# Mutations in a nanobody designed against a cyanobacterial AraC-family regulator

The target was an AraC-family transcriptional regulator from Cyanophyceae, possibly a single domain of it: MEQNLSLEELTTIAQMSPHHFSRLFKQSTGLSPHQYVIRCRVERAKQLLLKGEMTIAEVAATVGFYDQSHFAHYFRRLMGVTPKALLK

The starting binder was a 114-residue nanobody (VHH): DVQLQESGGGLVQAGGSLRLSCAASGSINDFLAIGWWRQAPGKEREFVARIIAGGSTALADSVKGRFTISIDSAENTLALQMNRLKPEDTAVYYCFALRDDDYWGQGTQVTVSS

Predicted complex (target, then binder):
Amino acid sequence: MEQNLSLEELTTIAQMSPHHFSRLFKQSTGLSPHQYVIRCRVERAKQLLLKGEMTIAEVAATVGFYDQSHFAHYFRRLMGVTPKALLK
Amino acid sequence: DVQLQESGGGLVQAGGSLRLSCAASGSINDFLAIGWWRQAPGKEREFVARIIAGGSTALADSVKGRFTISIDSAENTLALQMNRLKPEDTAVYYCFALRDDDYWGQGTQVTVSS
């Protein structure tokens, strides 16, 4: 997905309730819309970290995590290493 | 809320194989990720393998080529097939699931004798 759309925007395009859309989205992708966004943010964050042009805090904010602690939590669980460890 | 129960641990000689299973009380399809971590005595818990919903898998470098992770959706279980076990694989293995929070099993002991 080249652009991230809000759930509200997606449900408007699909002309269905947010609850119904989330169920169909999960059936199609295996993830809720929220989980899908988290996965996309972590994947984008990995790419930005490996470019080496930004701090971990800047990457977390850029991809949409509320703070660095929240970002590091998901990153470690999905990537198997912390953001700091990835940069070594 | 969510309960995870590991089974299949035990004592095995180096070079042997074990298969760990994890039964989940909730639907395994509700988690962003499900997998295995392990903790050897005196060390921090470390990543072993995980599956992201949608089927993408990852394994730690130390276990690639030896361990395989899989989900049995009909049984609502997660499995870890461990082949060519080494003494350094000795650890408590924890089933792990990620939704908004972390969910962990009690752990199952794997001991690999030389």

The site was largely helical, comprising target residues K26, T29, Q35, I38, R39, H73, Y74 and R76 to M79, with G30, L31 and G80 in loops. Numbering runs sequentially along each chain and follows no antibody scheme. All structures and effects described here were computed, and none was confirmed by experiment.

In the starting complex, CDR1 of the binder made polar contacts through N29 and D30 and set L32 against a mostly nonpolar patch. R50, I52 and A53 of CDR2 lay near the target's L31, R39 and L78, while F96, L98 and D102 of CDR3 gathered around its R77. Framework residues W37, R45 and F47 met the target's R76, R77 and G80. Each variant was compared with the baseline, the best design up to that point.

## Variant 1: L32->F

L32->F in CDR1 was predicted to be tolerated, leaving computed binding about level. The leucine had touched the target's L31, Q35, I38 and L78, and the phenylalanine kept these neighbors and reached Y74. Binder I52 also gained contact with target L31, but hydrogen bonds from binder N29, D30 and D102 to target K26, Q35 and H73, respectively, disappeared. The gains and losses may have cancelled, and the baseline was unchanged.

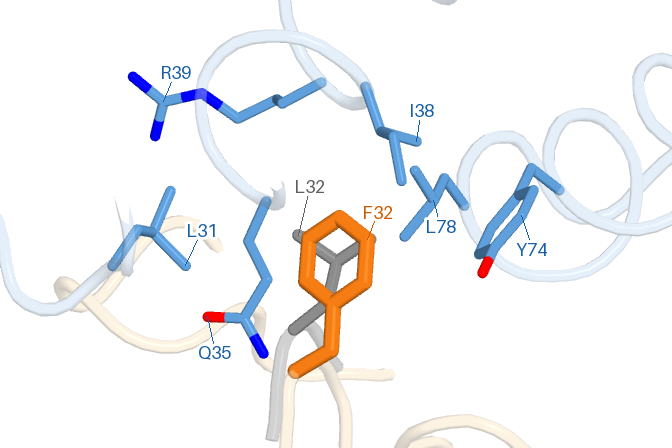
L32->F beside target L31, Q35, I38, R39, Y74 and L78, with the old side chain in gray, the new one in orange and target residues in blue. In every panel, a dashed line is a polar contact in that particular model; some don't hold up in repeat predictions, and the text doesn't count them.

## Variant 2: L32->W

L32->W was predicted to destabilize the complex severely and was discarded. The model could not place this variant reliably, so no new contacts could be assigned. Since phenylalanine had been accommodated, the larger indole may have exceeded the space between the target's L31, I38 and L78.

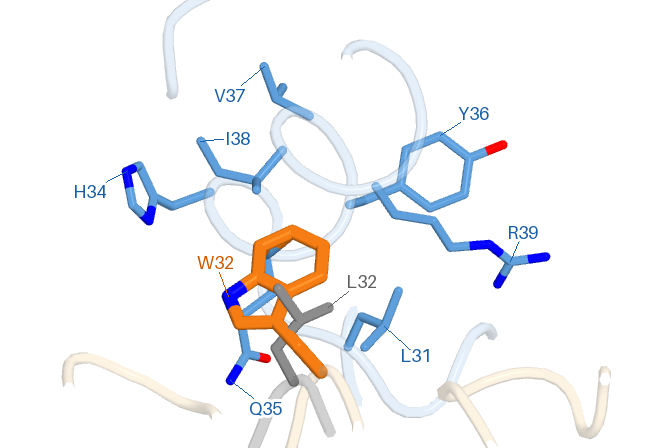
L32->W with target L31 and H34 through R39.

## Variant 3: L32->R

With L32->R, computed binding fell sharply, and the starting design remained the baseline. No dependable binding arrangement emerged. Arginine would have brought a positive charge into leucine's mostly nonpolar surroundings, close to the target's own R39, which probably disfavored it.

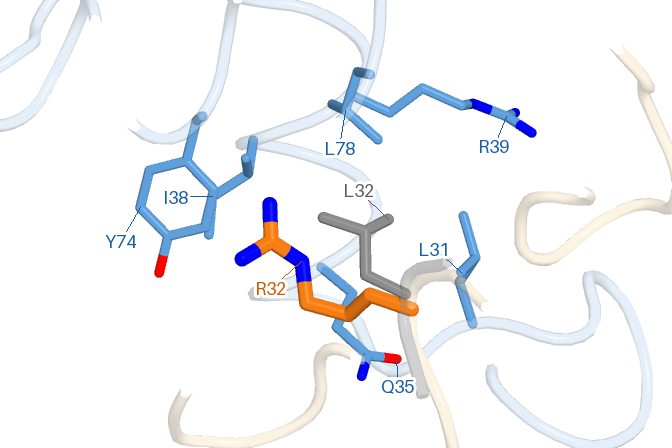
L32->R, laid onto the earlier design's pose, with target L31, Q35, I38, R39, Y74 and L78.

## Variant 4: G54->S

G54->S in CDR2 made the nanobody less likely to bind, by the model, and was not kept. The glycine had only grazed the target's T29, and the variant's position on the target was uncertain. So marginal a contact did not explain the decline, although the loop may have needed a backbone conformation that glycine adopts more easily.

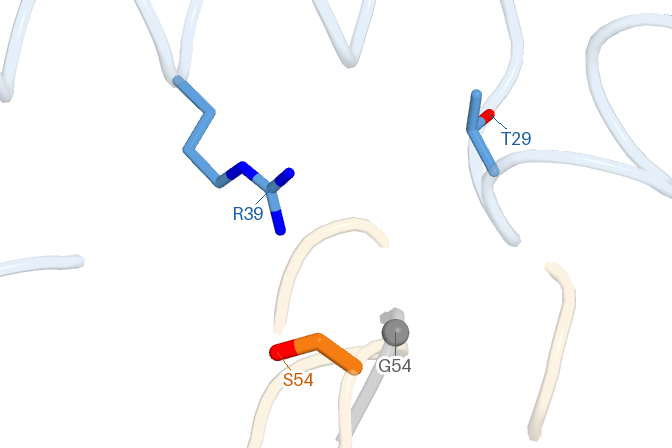
G54->S with target T29 and R39.

## Variant 5: L32->F, I52->F and A58->L

Together, L32->F in CDR1 and I52->F and A58->L in CDR2 were predicted to stabilize the complex, and this variant became the baseline. Binder F32 retained the leucine's contacts and added the target's R39 and Y74. F52 lay against target R39 and L78, as the isoleucine had, and L58 reached target M79, where alanine had made no consistent contact. Binder D30 lost its salt bridge to K26 and its backbone hydrogen bond to Q35, and binder A53 lost contact with target L31.

Broader nonpolar coverage plausibly outweighed these losses. L32->F had been neutral alone, which suggested a need for at least one CDR2 mutation, but the individual contributions were not separated.

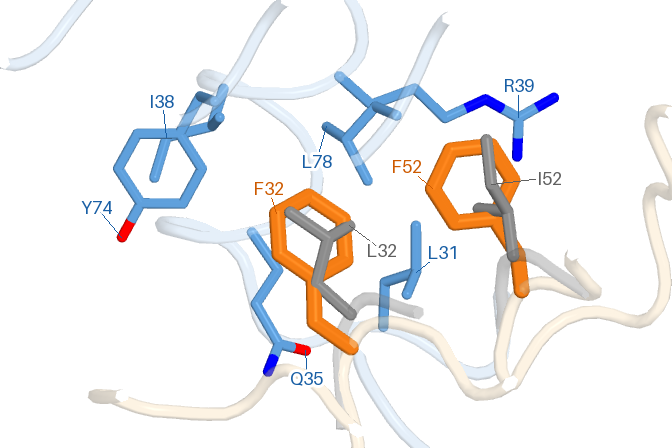
L32->F and I52->F with target L31, Q35, I38, R39, Y74 and L78.

## Variant 6: F96->Y

Computed binding went down with F96->Y in CDR3, so phenylalanine was retained. Both rings rested against the target's R77, and the tyrosine also formed a hydrogen bond with it. However, binder L98 lost contact with R77, and the backbone hydrogen bond between binder N29 and target K26 disappeared. The added hydroxyl may have disturbed the fit by more than its hydrogen bond repaid.

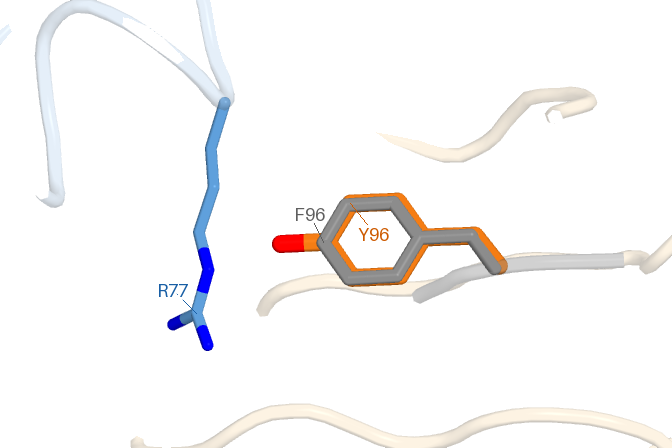
F96->Y with target R77.

## Variant 7: D102->A

D102->A in CDR3 was predicted to be highly damaging and was dropped. The aspartate had formed a salt bridge with the target's R77, and with alanine the model found no convincing complex. The carboxylate probably compensated the charge of an arginine otherwise flanked by the binder's nonpolar F96 and L98.

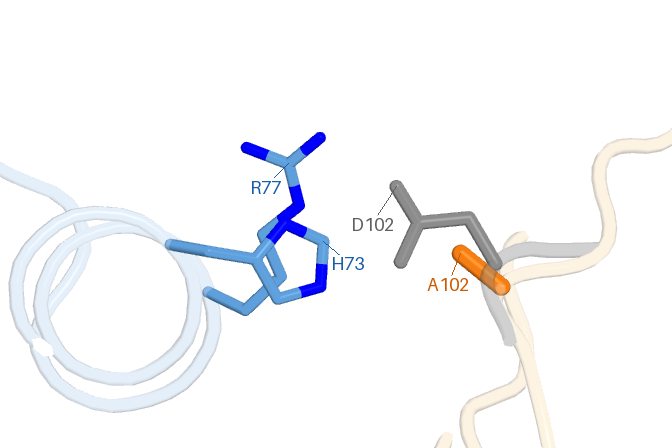
D102->A, laid onto the earlier design's pose, with target H73 and R77.

## Variant 8: A33->L

A33->L in CDR1 was predicted to be advantageous and was carried into the baseline. Alanine had scarcely reached the target's L78, whereas leucine settled against it. The longer side chain likely filled a gap beside a hydrophobic residue already contacted by binder F32 and F52, and no other contact was lost.

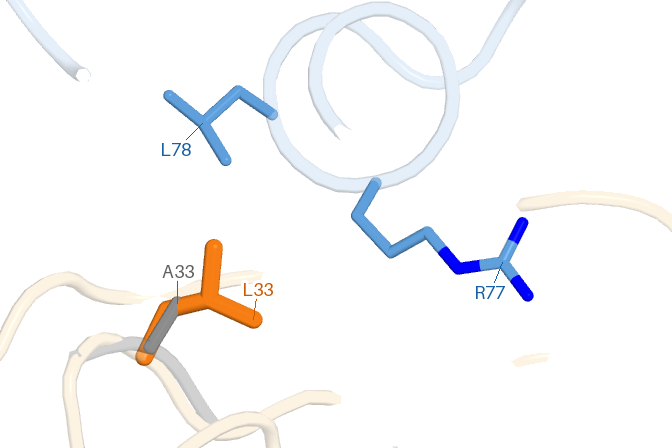
A33->L with target R77 and L78.

## Variant 9: S56->L

S56->L in CDR2 made binding much less likely, by the model, and the serine stayed. It had sat at the fringe of the interface, just brushing the target's R39, and the variant could not be positioned with confidence. That slight contact offered little explanation, but a bulky nonpolar group may have suited the charged edge of the site poorly.

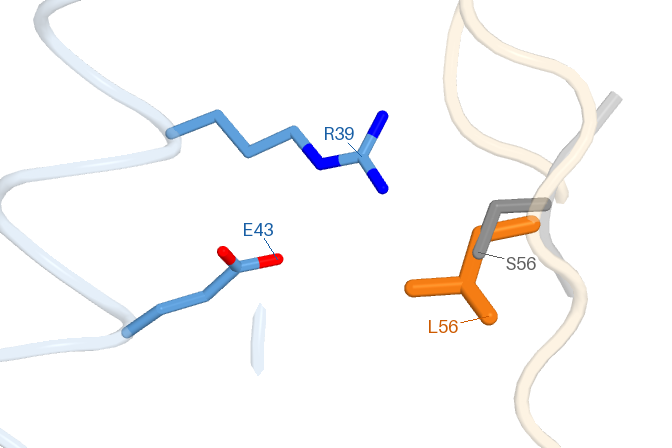
S56->L, laid onto the earlier design's pose, with target R39 and E43.

## Variant 10: F32->M, F52->Y and L58->D

The combination of F32->M, F52->Y and L58->D was predicted to destabilize the complex strongly and was not adopted. In the baseline, these binder residues had covered the patch around target I38, the R39 and L78 pair, and M79, respectively. The variant gave no reliable interface. It removed a ring, added a hydroxyl and introduced a charge all at once, so this comparison could not assign the loss to any one mutation.

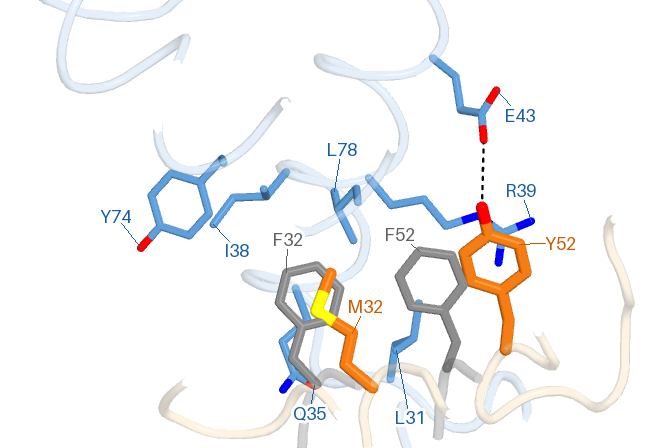
F32->M and F52->Y with target L31, Q35, I38, R39, E43, Y74 and L78.

## Variant 11: R50->S

Computed binding dropped steeply with R50->S in CDR2, leaving the baseline as it was. The arginine had donated a hydrogen bond to the backbone of the target's L78, near the end of a helix, where exposed carbonyls welcome a positively charged donor. Serine was probably too short to reach, and the model did not settle on a binding mode.

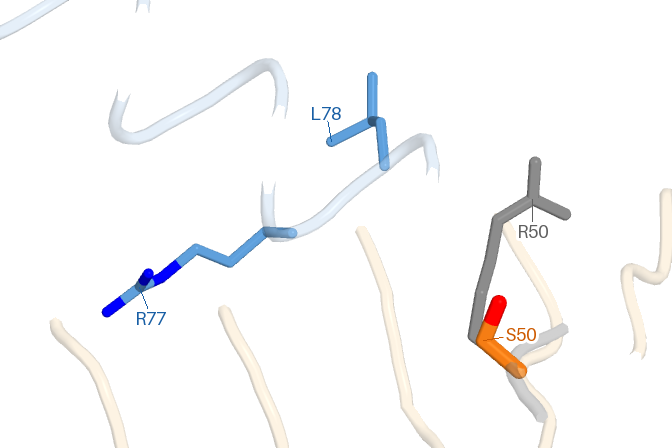
R50->S, laid onto the earlier design's pose, with target R77 and L78.

## Variant 12: L58->D

On its own, L58->D was predicted to be severely damaging and was discarded. The leucine had lain against the target's M79, and the aspartate variant had no well-defined placement. Because the starting design had managed with alanine here, the cost probably came from putting a charge beside methionine as well as from losing a contact. This mutation could have sufficed to explain variant 10, leaving the effects of F32->M and F52->Y unresolved.

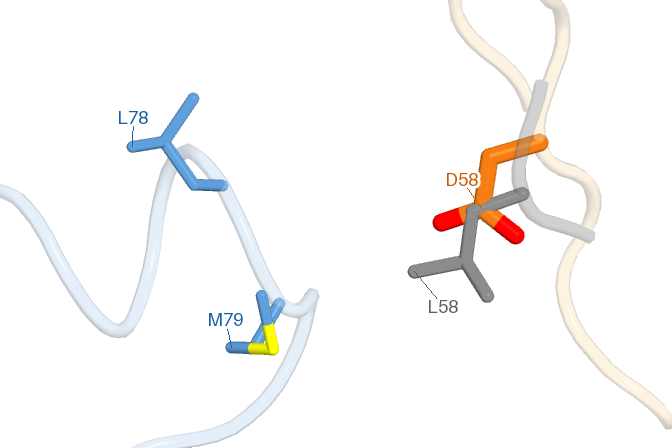
L58->D with target L78 and M79.

## Variant 13: F31->L

Computed binding went up with F31->L in CDR1, and this variant became the baseline. Phenylalanine and leucine alike made only glancing contact with the target's Q35, so the contacts did not account for the gain. An indirect effect on the loop carrying binder F32 and L33 was one possibility.

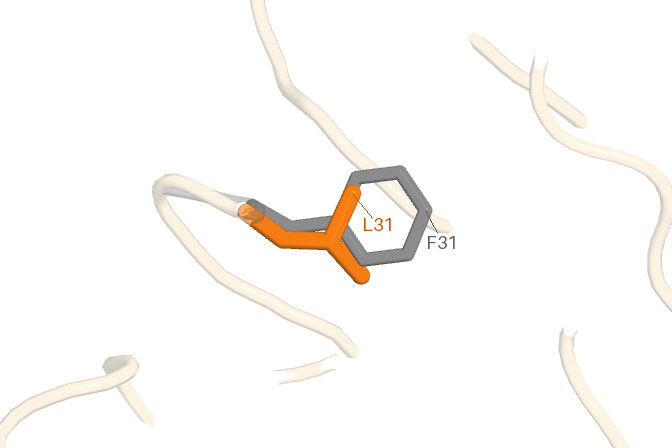
F31->L in the binder, with no target residue close enough to be drawn.

## Variant 14: F32->I, L33->Y and F96->L

With F32->I, L33->Y and F96->L combined, the nanobody was far less likely to bind, by the model, and none of the mutations was kept. The original side chains had contacted the target's I38 patch, L78 and R77, respectively, and no trustworthy arrangement replaced these contacts. Removing the rings may have left gaps, or tyrosine may have crowded L78, but the effects could not be separated.

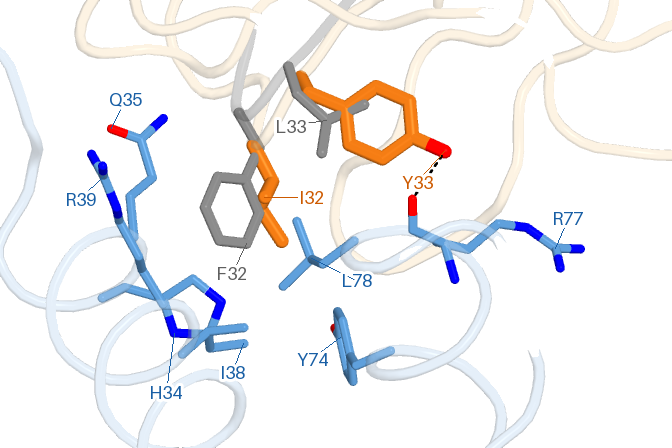
F32->I and L33->Y with target H34, Q35, I38, R39, Y74, R77 and L78.

## Variant 15: R50->Y

R50->Y was predicted to destabilize the complex greatly, so arginine was retained. The model was again unsure where the binder sat. Tyrosine, like serine, can donate a hydrogen bond, yet neither substituted for arginine at the backbone of target L78. This suggested that the position needed arginine's flexible reach, its charge or both.

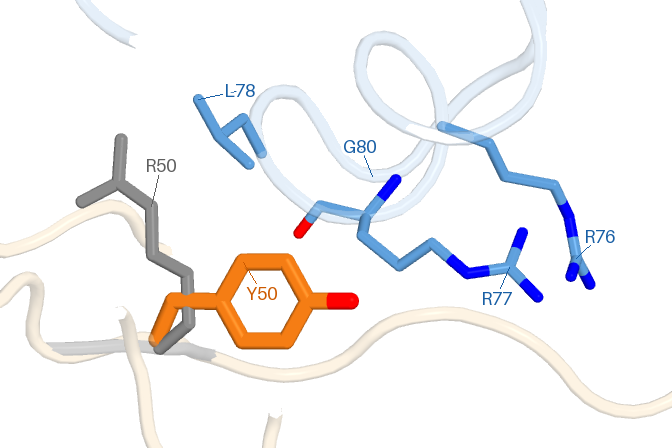
R50->Y, laid onto the earlier design's pose, with target R76, R77, L78 and G80.

## Variant 16: F32->V

F32->V lowered computed binding by a wide margin and was not adopted. Phenylalanine had spanned the target's L31, Q35, I38, R39, Y74 and L78, whereas valine touched only I38. Backbone hydrogen bonds appeared between binder L31 and target Q35 and between binder R45 and target R76, and binder L33 reached target R77. These apparently could not compensate for a side chain too short to fill the patch.

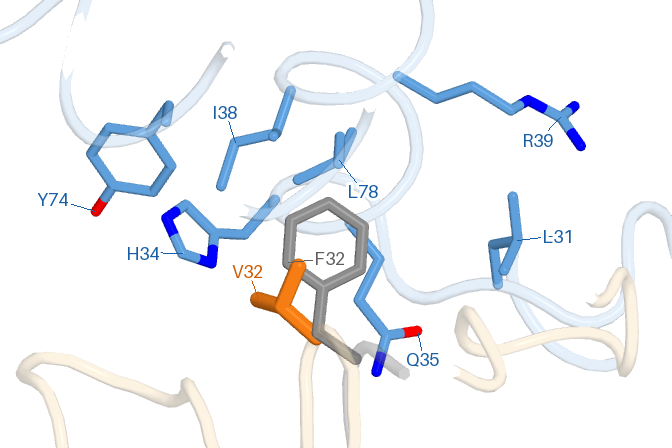
F32->V with target L31, H34, Q35, I38, R39, Y74 and L78.

## The final design

The best design overall was variant 13, which carried F31->L, L32->F, A33->L, I52->F and A58->L. Its predicted binding was far better than that of the starting nanobody, although the modelled interface was only moderately confident.

Its sequence was: DVQLQESGGGLVQAGGSLRLSCAASGSINDLFLIGWWRQAPGKEREFVARIFAGGSTLLADSVKGRFTISIDSAENTLALQMNRLKPEDTAVYYCFALRDDDYWGQGTQVTVSS

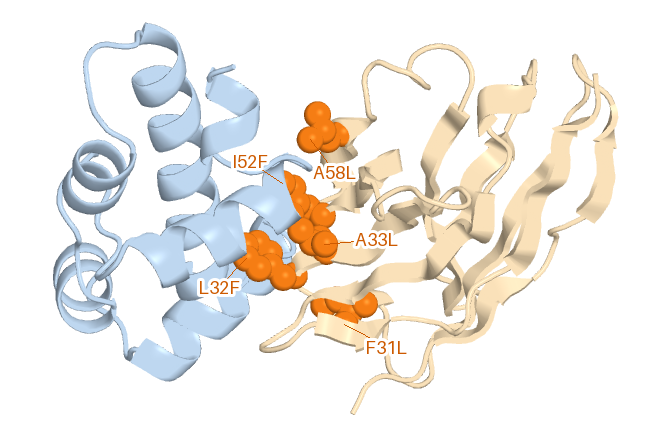
The whole final complex, with the target in pale blue, the binder in pale orange and side chains that differ from the start as orange spheres.

## What the predictions favor at this site

The predictions favored close nonpolar coverage of the target's I38, Y74, L78 and M79. Binder position 32 called for a hydrophobic side chain of the right size, with phenylalanine and leucine suitable, valine apparently too small and tryptophan too large. Leucine at 33 improved the modelled fit against L78, and phenylalanine at 52 and leucine at 58 extended the surface as part of a favorable combination. Leucine was also preferred to phenylalanine at binder position 31, for unclear reasons.

The model also depended on the binder's charged anchors, R50 at the backbone of target L78 and D102 at target R77. Beside R77, phenylalanine was favored over tyrosine at binder position 96. Binder N29, W37, F47 and L98 completed the interface but were never varied.

The predictions argued against charge at binder positions 32 and 58, against replacing either anchor, and against the larger side chains tried at the peripheral G54 and S56. Additional hydrogen bonds did not improve computed binding when they came at the expense of existing packing.